# Substitutions in a nanobody directed at PutR

The target is PutR, a transcriptional activator from Gammaproteobacteria, possibly represented here by a single domain: MRRLERDGFITGYVALADAALLNANTVAFIQVLLTNTSTENLRAFNREMRALAEVESCHMVAGGFDYLIKIRCADMQHYQRFLGEKLAAIPLVAQTHTYVVIEEVKSETAIPLDNVPR

The starting nanobody is: QVQLQESGGGTVQPGGSLKLSCSAAPEPGGYVLNTGWFRQAPGQEREFVAGILNSNGRTYYADSVKGRFTISRDNAMNAVYLQMNSVKAEDTAVYYCAAKVLRTYYGIRDFEMYWGQGTQVTVSS

Modelled complex:
Amino acid sequence: MRRLERDGFITGYVALADAALLNANTVAFIQVLLTNTSTENLRAFNREMRALAEVESCHMVAGGFDYLIKIRCADMQHYQRFLGEKLAAIPLVAQTHTYVVIEEVKSETAIPLDNVPR
Amino acid sequence: QVQLQESGGGTVQPGGSLKLSCSAAPEPGGYVLNTGWFRQAPGQEREFVAGILNSNGRTYYADSVKGRFTISRDNAMNAVYLQMNSVKAEDTAVYYCAAKVLRTYYGIRDFEMYWGQGTQVTVSS
């Protein structure tokens, strides 16, 4: 472990937590379409996403929409407040499409060491 | 299917005031989350001006208009207003009313943005 840290392969450590014990049982992926995708608007949206505690990840994508975000909320009532008061309040957001997670089949933060070149 | 109608546009002198209004046609079959104003000057992108949430009345403003413009809602008239004070030349633009309306997709409620046709505001000088 110390050699991988020293060589920059390991940039840190995280603890894995039980989401149910932390009262964070609702996960959703949200496709986000912006009113336009100028550099200034993209930068503004990125800033908003970094500030929202419910947003677990946010990726700018190429395709039929602009961003795919993953959110984690306590329950569906929390999700509805987030959608209506935080996400919809962002002026640049024109449309969203939400996919609520029924089951996390695989969700890993670790990089598999078997695939790291030697 | 939301129909938004802007009114109140026109010419105003620098430092003057103008009040824009936005009224909605009959309900579009969905719940309105918020209503707001955007503007677009020739050759520029449409930019946000102000917005107001339906649920709690919280207001939001672009930095360029804070302290000069006020957004408000009249529930009896089903209307949203933009009071423009201390106007400047850079406020010259077409002003658009917009609303974000909940829709149901696959049993999940998400929103879409609807636009009015726009009203011209010209600051003369």
């Amino acid at each position: 472990m110390r050699r991988l840290e020293r060589d920059g392969f390991i940039t840190g450590y995280v603890a894995l937590a039980d989401a149910a014990l932390l009262n964070a049982n609702t996960v959703a992926f949200i496709q986000v379409l912006l009113t336009n995708t100028s550099t200034e608007n993209l930068r503004a949206f990125n800033r908003e996403m970094r500030a929202l505690a419910e947003v677990e990840s946010c990726h700018m994508v190429a395709g039929g929409f602009d961003y795919l975000i993953k959110i984690r909320c306590a329950d569906m009532q929390h999700y509805q407040r987030f959608l209506g008061e935080k996400l919809a309040a962002i002026p640049l957001v024109a449309q969203t499409h939400t996919y609520v997670v029924i089951e996390e089949v695989k969700s890993e933060t670790a990089i598999p060491l078997d695939n790291v070149p030697r | 299917q939301v129909q938004l109608q802007e009114s109140g546009g026109g010419t105003v002198q620098p430092g003057g005031s103008l009040k824009l209004s936005c009224s909605a046609a009959p309900e579009p079959g969905g719940y309105v989350l918020n209503t707001g104003w955007f503007r677009q000057a020739p050759g520029q992108e449409r930019e946000f001006v102000a917005g107001i949430l339906n649920s709690n009345g919280r207001t939001y403003y672009a930095d360029s208009v804070k302290g000069r413009f006020t957004i408000s809602r009249d529930n009896a008239m089903n209307a949203v207003y933009l009071q423009m004070n201390s106007v400047k030349a850079e406020d010259t633009a077409v002003y658009y009313c917009a609303a974000k309306v909940l829709r149901t997709y696959y049993g999940i409620r998400d929103f879409e943005m609807y636009w009015g046709q726009g009203t011209q505001v010209t600051v003369s000088s």

The site comprises a helical stretch of the target from M76 to A89, a loop containing I90, P91 and V93, and a strand from A94 to V100, with T35, N36 and S38 on another loop. The nanobody's CDR3 runs along the strand, while CDR1 and CDR2 face the helix. Residues are numbered sequentially along each chain, not by an antibody scheme.

All structures and binding outcomes here are computed, and none comes from an experiment. Each design is made from, and compared with, the template: the best sequence so far.

## Design 1: S55N + F111W

Binder S55, in CDR2, only grazes target E85. F111, in CDR3, nestles among target L83, L87, A88, V93 and A94–T96, and pairs its backbone with T96.

Predicted affinity falls, and the template is unchanged. N55 gains a hydrogen bond to E85, but W111 loses L87, A88 and the backbone pairing. The indole may be too bulky for this hydrophobic pocket, although the substitutions are not tested separately.

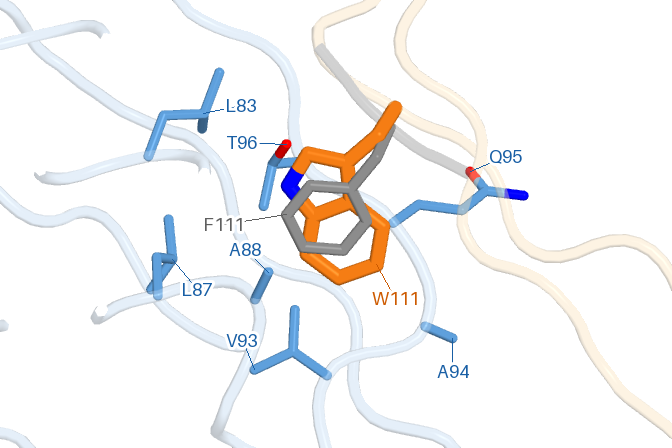
F111W beside target L83, L87, A88 and V93–T96, with the old side chain gray, the new one orange and target residues blue. Here and below, any dashes link polar atoms that lie close in one sampled model; the description keeps to bonds found in a majority of the models.

## Design 2: L53A + I108L

Binder L53, in CDR2, rests against target A89, and I108, in CDR3, lies on target T98 and V100.

Predicted affinity is essentially unchanged, so the template stays. A53 has no lasting contact, and L108 retains only V100. New contacts elsewhere, including those of binder R109 with target Y79 and Q80, may offset the losses.

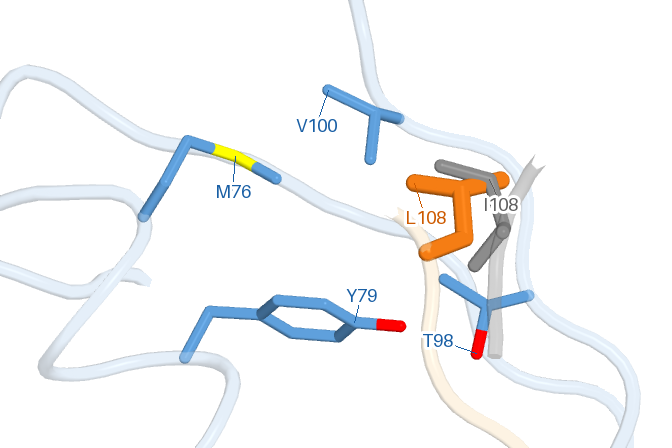
I108L with target M76, Y79, T98 and V100.

## Design 3: F111Y

This substitution adds a hydroxyl to the binder ring that sits among target L83, L87, A88 and V93.

It is strongly disfavored by the calculation and is dropped. Y111 stays in the pocket and hydrogen-bonds to the backbone of L87, but loses its packing against A94 and Q95. The new bond probably does not repay the cost of fitting a polar group into nonpolar surroundings.

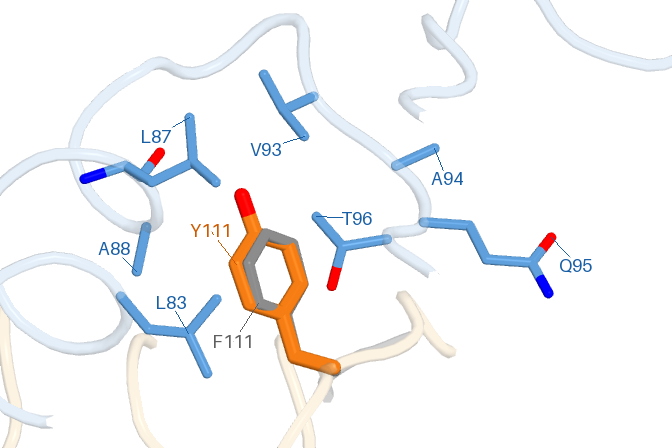
F111Y with target L83, L87, A88 and V93–T96.

## Design 4: I108V

Valine shortens the binder side chain that covers target T98 and V100 by one carbon.

The change is predicted to impair binding and is not kept. V108 leaves both residues and merely brushes H97, while binder L33 and F38 lose their contacts with target G84 and P91. Valine appears too short to hold this end of the strand.

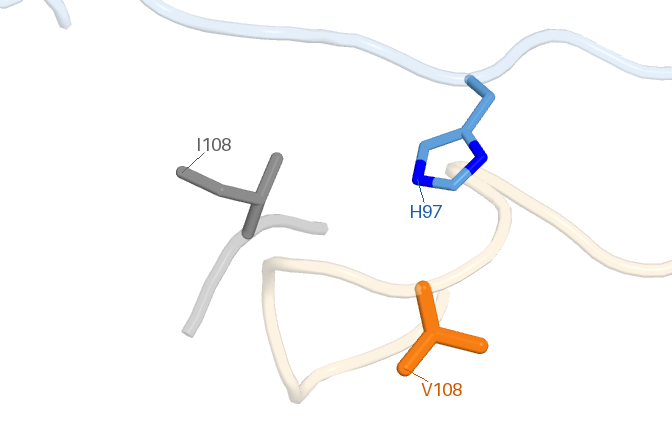
I108V near target H97, with the old binder superimposed on the new pose.

## Design 5: N34I + M113L

Binder N34, in CDR1, hydrogen-bonds to the backbone of target A88. M113, in CDR3, touches target T35 and A94 and pairs its backbone with A94.

Predicted affinity rises, and this design becomes the template. I34 lightly touches A88 and A89, while L113 gives up T35 but keeps its hold on A94. Binder R109 now meets target Y79 and Q80, and the F111 backbone gains a hydrogen bond to T96. CDR3 may be better seated, but neither substitution can take sole credit.

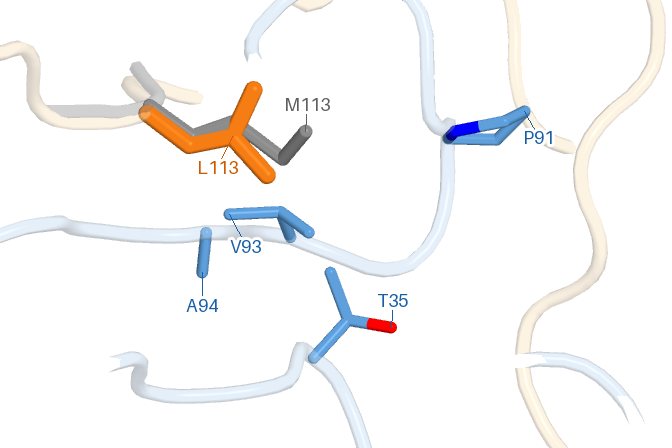
M113L with target T35, P91, V93 and A94.

## Design 6: K100E + Y105V

Binder K100, in CDR3, hydrogen-bonds to the backbone of target A88, I90 and V93. Y105, in the same loop, only skims target H97 and T98 in this template.

Predicted affinity decreases sharply, and the pair is discarded. No reliable binding arrangement emerges. Lysine's ammonium group suits the carbonyl oxygens exposed where a helix ends, whereas glutamate would repel them. That is a plausible cause, though Y105V may contribute.

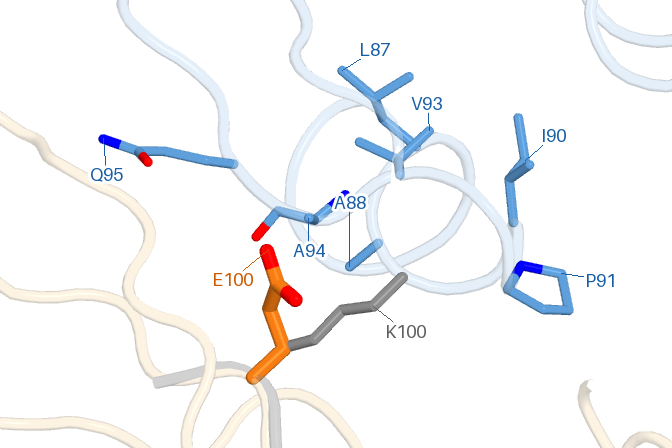
K100E with target L87, A88, I90, P91 and V93–Q95, the variant being overlaid on the earlier design's pose.

## Design 7: I108F

An aromatic ring replaces the binder's branched side chain over target T98 and V100.

This is predicted to diminish binding, so I108 remains. F108 makes only glancing contact with T98 and loses V100. Shape seems to matter here as well as hydrophobicity, with a flat ring fitting less well than isoleucine.

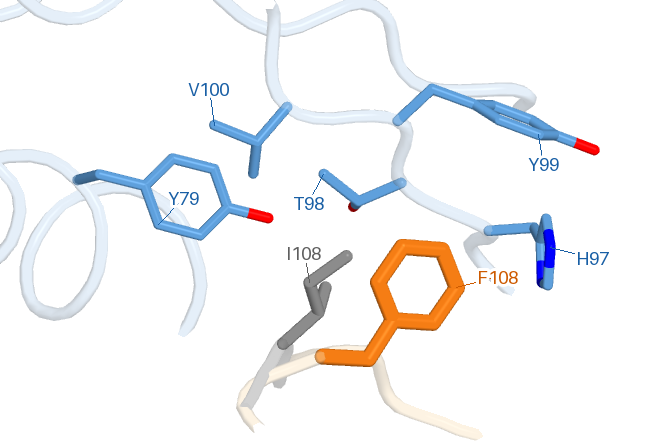
I108F with target Y79 and H97–V100.

## Design 8: R109K + L113R

In CDR3, binder R109 lies against target Q80 and hydrogen-bonds through its backbone to Y79. L113 contacts target A94 and pairs with its backbone.

Predicted affinity falls steeply, and the template stands. The pose shifts: K109 moves to Q95 and H97, R113 loses the backbone pairing, and binder I108 leaves T98 and V100. A long, charged residue at 113 may disturb the alignment of CDR3 on the strand, but the two effects cannot be separated.

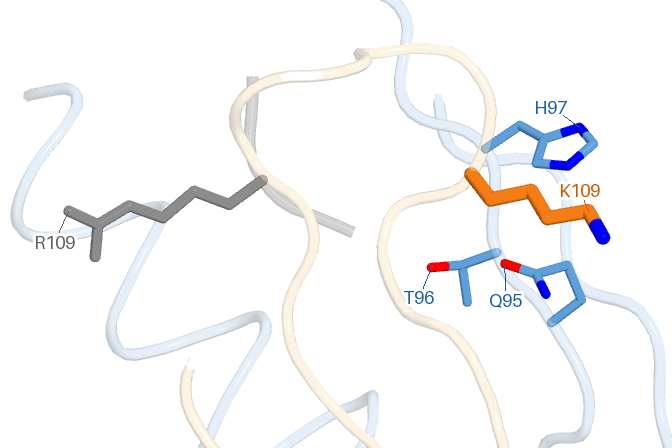
R109K with target Q95, T96 and H97, the old binder being superimposed on the new pose.

## Design 9: I34F

Binder I34 sits at the edge of contact with target A88 and A89.

Phenylalanine is favored by the calculation and enters the template. F34 makes definite contact with A89. Alanine's small side chain leaves room at the helix surface, and the larger ring probably fills space that isoleucine leaves open.

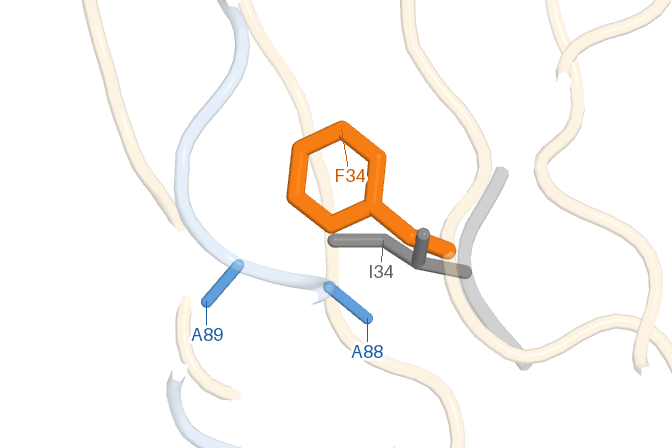
I34F with target A88 and A89.

## Design 10: L53A + K100P

Binder L53 now touches target E85 and A89, while K100 bonds to the backbone of target A88, I90 and V93.

The pair is predicted to impair binding severely and is set aside. The model cannot place the nanobody with confidence. Since L53A is tolerated in design 2, suspicion falls on proline, which cannot donate lysine's hydrogen bonds and also constrains the backbone.

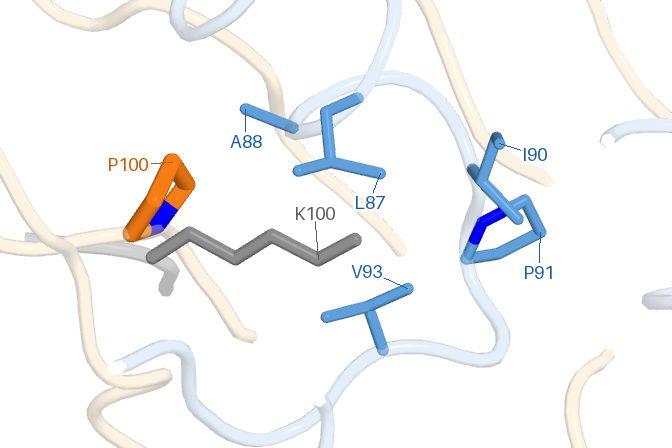
K100P with target L87, A88, I90, P91 and V93.

## Design 11: R109Q + F111Q

Glutamine replaces both binder R109, beside target Y79 and Q80, and F111, in the pocket between helix and strand.

Predicted affinity decreases, and neither substitution is retained. Q109 reproduces arginine's contacts. Q111 keeps the backbone bonds to T96 but no longer reaches L83, L87 or A88, so the loss of nonpolar packing is the likelier explanation.

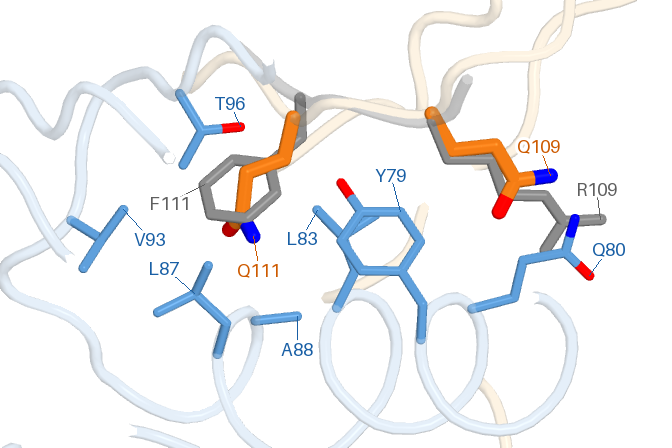
R109Q + F111Q with target Y79, Q80, L83, L87, A88, V93 and T96.

## Design 12: K100V + D110N

Binder K100 engages the target backbone at A88, I90 and V93. D110, in CDR3, lies along target T96–T98 and hydrogen-bonds to both threonines.

The calculation heavily disfavors this design, leaving the template as it is. No dependable pose is found. Valine has neither lysine's reach nor its charge, and asparagine exchanges an acceptor oxygen for a donor group. Either could be responsible, so the importance of D110 remains unresolved.

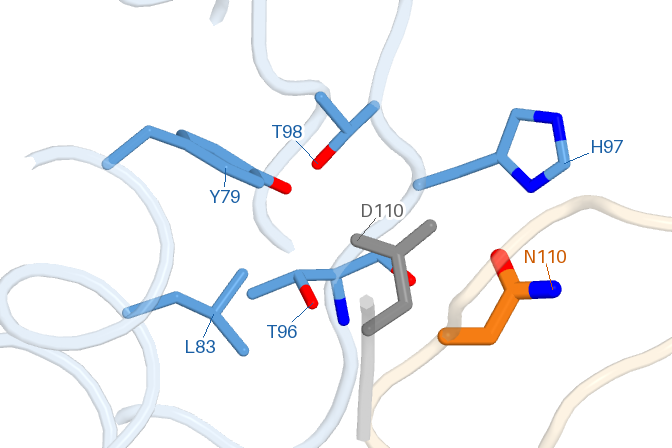
D110N with target Y79, L83 and T96–T98, the variant being overlaid on the earlier design's pose.

## Design 13: Y105H

In the current template, binder Y105 hydrogen-bonds to the backbone of target T98.

Predicted affinity holds about level, and tyrosine stays. H105 trades that bond for contact with target H97. The contacts of Y105 themselves vary between templates, which suggests a peripheral position where either ring will serve.

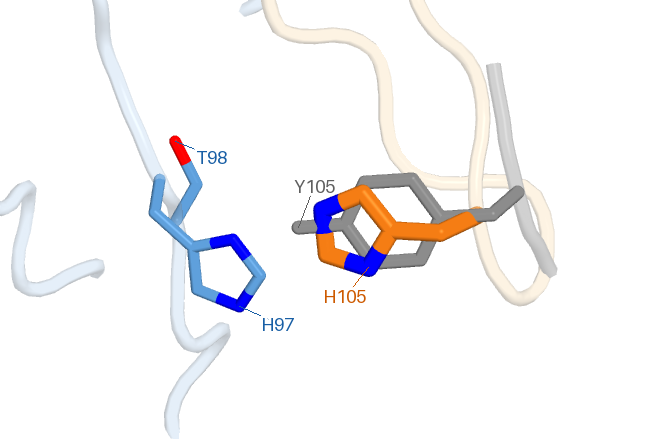
Y105H with target H97 and T98.

## Design 14: V32I + R109G

Binder V32, in CDR1, has no persistent target contact. R109 touches target Q80 and uses its backbone to bond to Y79.

Together the substitutions are predicted to boost binding, and both join the template. I32 also stays clear of the target. G109 loses Q80 but keeps the Y79 bond, and neighboring D110 gains a hydrogen bond to the backbone of target H97. Glycine may let the loop settle against the strand, though an indirect effect of I32 is also possible.

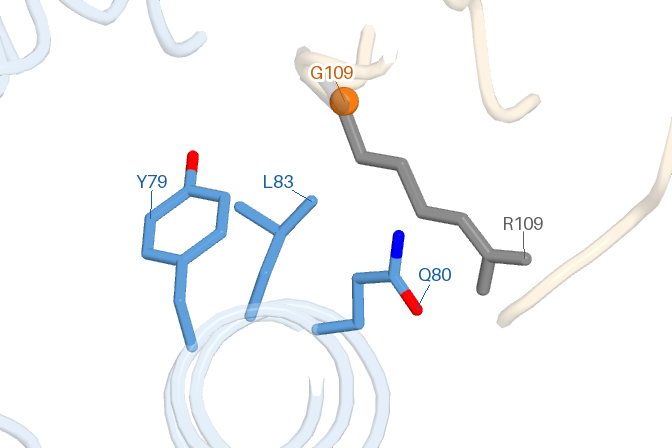
R109G with target Y79, Q80 and L83.

## Design 15: F34P + L53Y

Binder F34 and L53 both rest on target A89, and L53 also touches E85.

Predicted affinity falls markedly, so both are restored. Y53 preserves leucine's contacts, but P34 makes no stable contact, and binder L33 loses target G84. Proline removes the aromatic ring and may also distort CDR1, although a cost from tyrosine cannot be excluded.

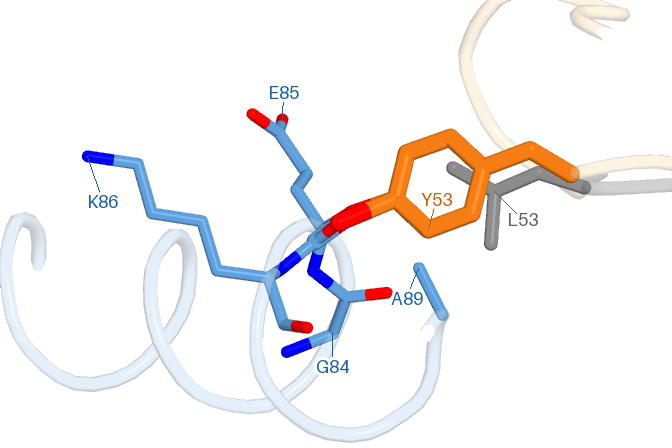
L53Y with target G84, E85, K86 and A89, the old binder being superimposed on the new pose.

## Design 16: L53R + I108F

These substitutions alter binder L53, against target E85 and A89, and I108, against target T98 and V100.

The combination is disfavored by the calculation and goes no further. R53 touches only E85, without a hydrogen bond despite their opposite charges. F108 reaches M76, Y79 and V100 but loses T98. The result agrees with design 7, suggesting that the ring's new contacts do not replace the fit of isoleucine.

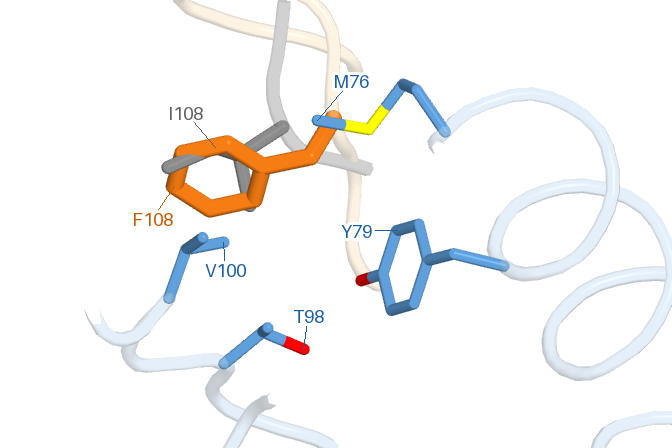
I108F with target M76, Y79, T98 and V100.

## Design 17: L53G + G109Y

Binder L53 gives up the side chain that touches target E85 and A89. G109, whose backbone bonds to target Y79, acquires a large one.

There is little change in predicted affinity, and the template is retained. G53 has no steady partner, while Y109 keeps the backbone bond and lies against Y79 and Q80. The loss and gain may cancel, or both side chains may matter little.

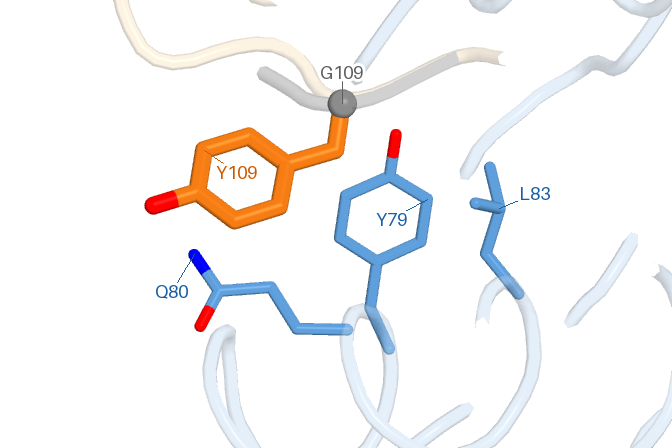
G109Y with target Y79, Q80 and L83.

## Design 18: F111T + L113M

Binder F111 fills the pocket lined by target L83, L87, A88 and V93, and L113 sits against target A94.

The pair is predicted to diminish binding and is not adopted. M113 regains target T35. T111 forms additional hydrogen bonds with T96 but touches only L83 of the pocket lining, and binder D110 loses its hold on T96. The added polar contacts seem a poor exchange for a filled pocket.

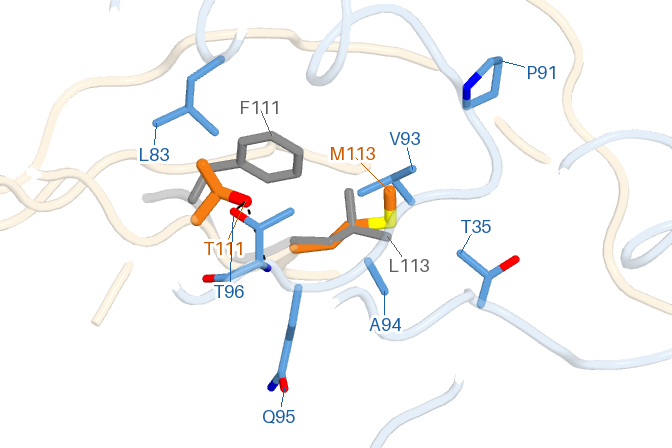
F111T + L113M with target T35, L83, P91 and V93–T96.

## The resulting nanobody

Design 14 is the best overall, and its sequence is: QVQLQESGGGTVQPGGSLKLSCSAAPEPGGYILFTGWFRQAPGQEREFVAGILNSNGRTYYADSVKGRFTISRDNAMNAVYLQMNSVKAEDTAVYYCAAKVLRTYYGIGDFELYWGQGTQVTVSS

It differs from the start by V32I + N34F + R109G + M113L. Its predicted affinity is much higher, and its interface is modelled with confidence.

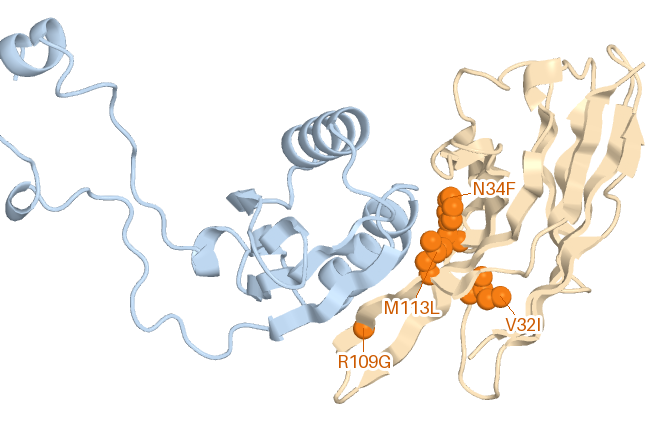
The whole final complex, with the target pale blue, the binder pale orange and side chains that differ from the start shown as orange spheres.

## What PutR asks of a binder

The predictions favor a CDR3 that follows the target strand, pairing its backbone with A94 and T96. Phenylalanine at binder position 111 fills the pocket formed by target L83, L87, A88 and V93. Every design with a larger or more polar residue there fares worse, and tyrosine alone is very costly.

Lysine at binder position 100 appears to anchor the end of the target helix through the backbone of A88, I90 and V93. Every design lacking it has no reliable pose, although each also carries a second substitution. D110 supplies hydrogen bonds along target T96–T98 and is prudent to keep.

Around this core, the calculations prefer isoleucine at binder position 108 over target T98 and V100, phenylalanine at 34 against target A89, and an uncharged residue such as leucine at 113 beside target A94. Position 109 bonds to target Y79 through its backbone and can accommodate glycine or tyrosine. Position 105 accepts histidine, and 53 tolerates small residues in the combinations tried.

The predictions argue against valine or phenylalanine at 108 and, less directly, against proline at 34 or arginine at 113. They also caution against giving up the fit of the hydrophobic pocket for extra hydrogen bonds.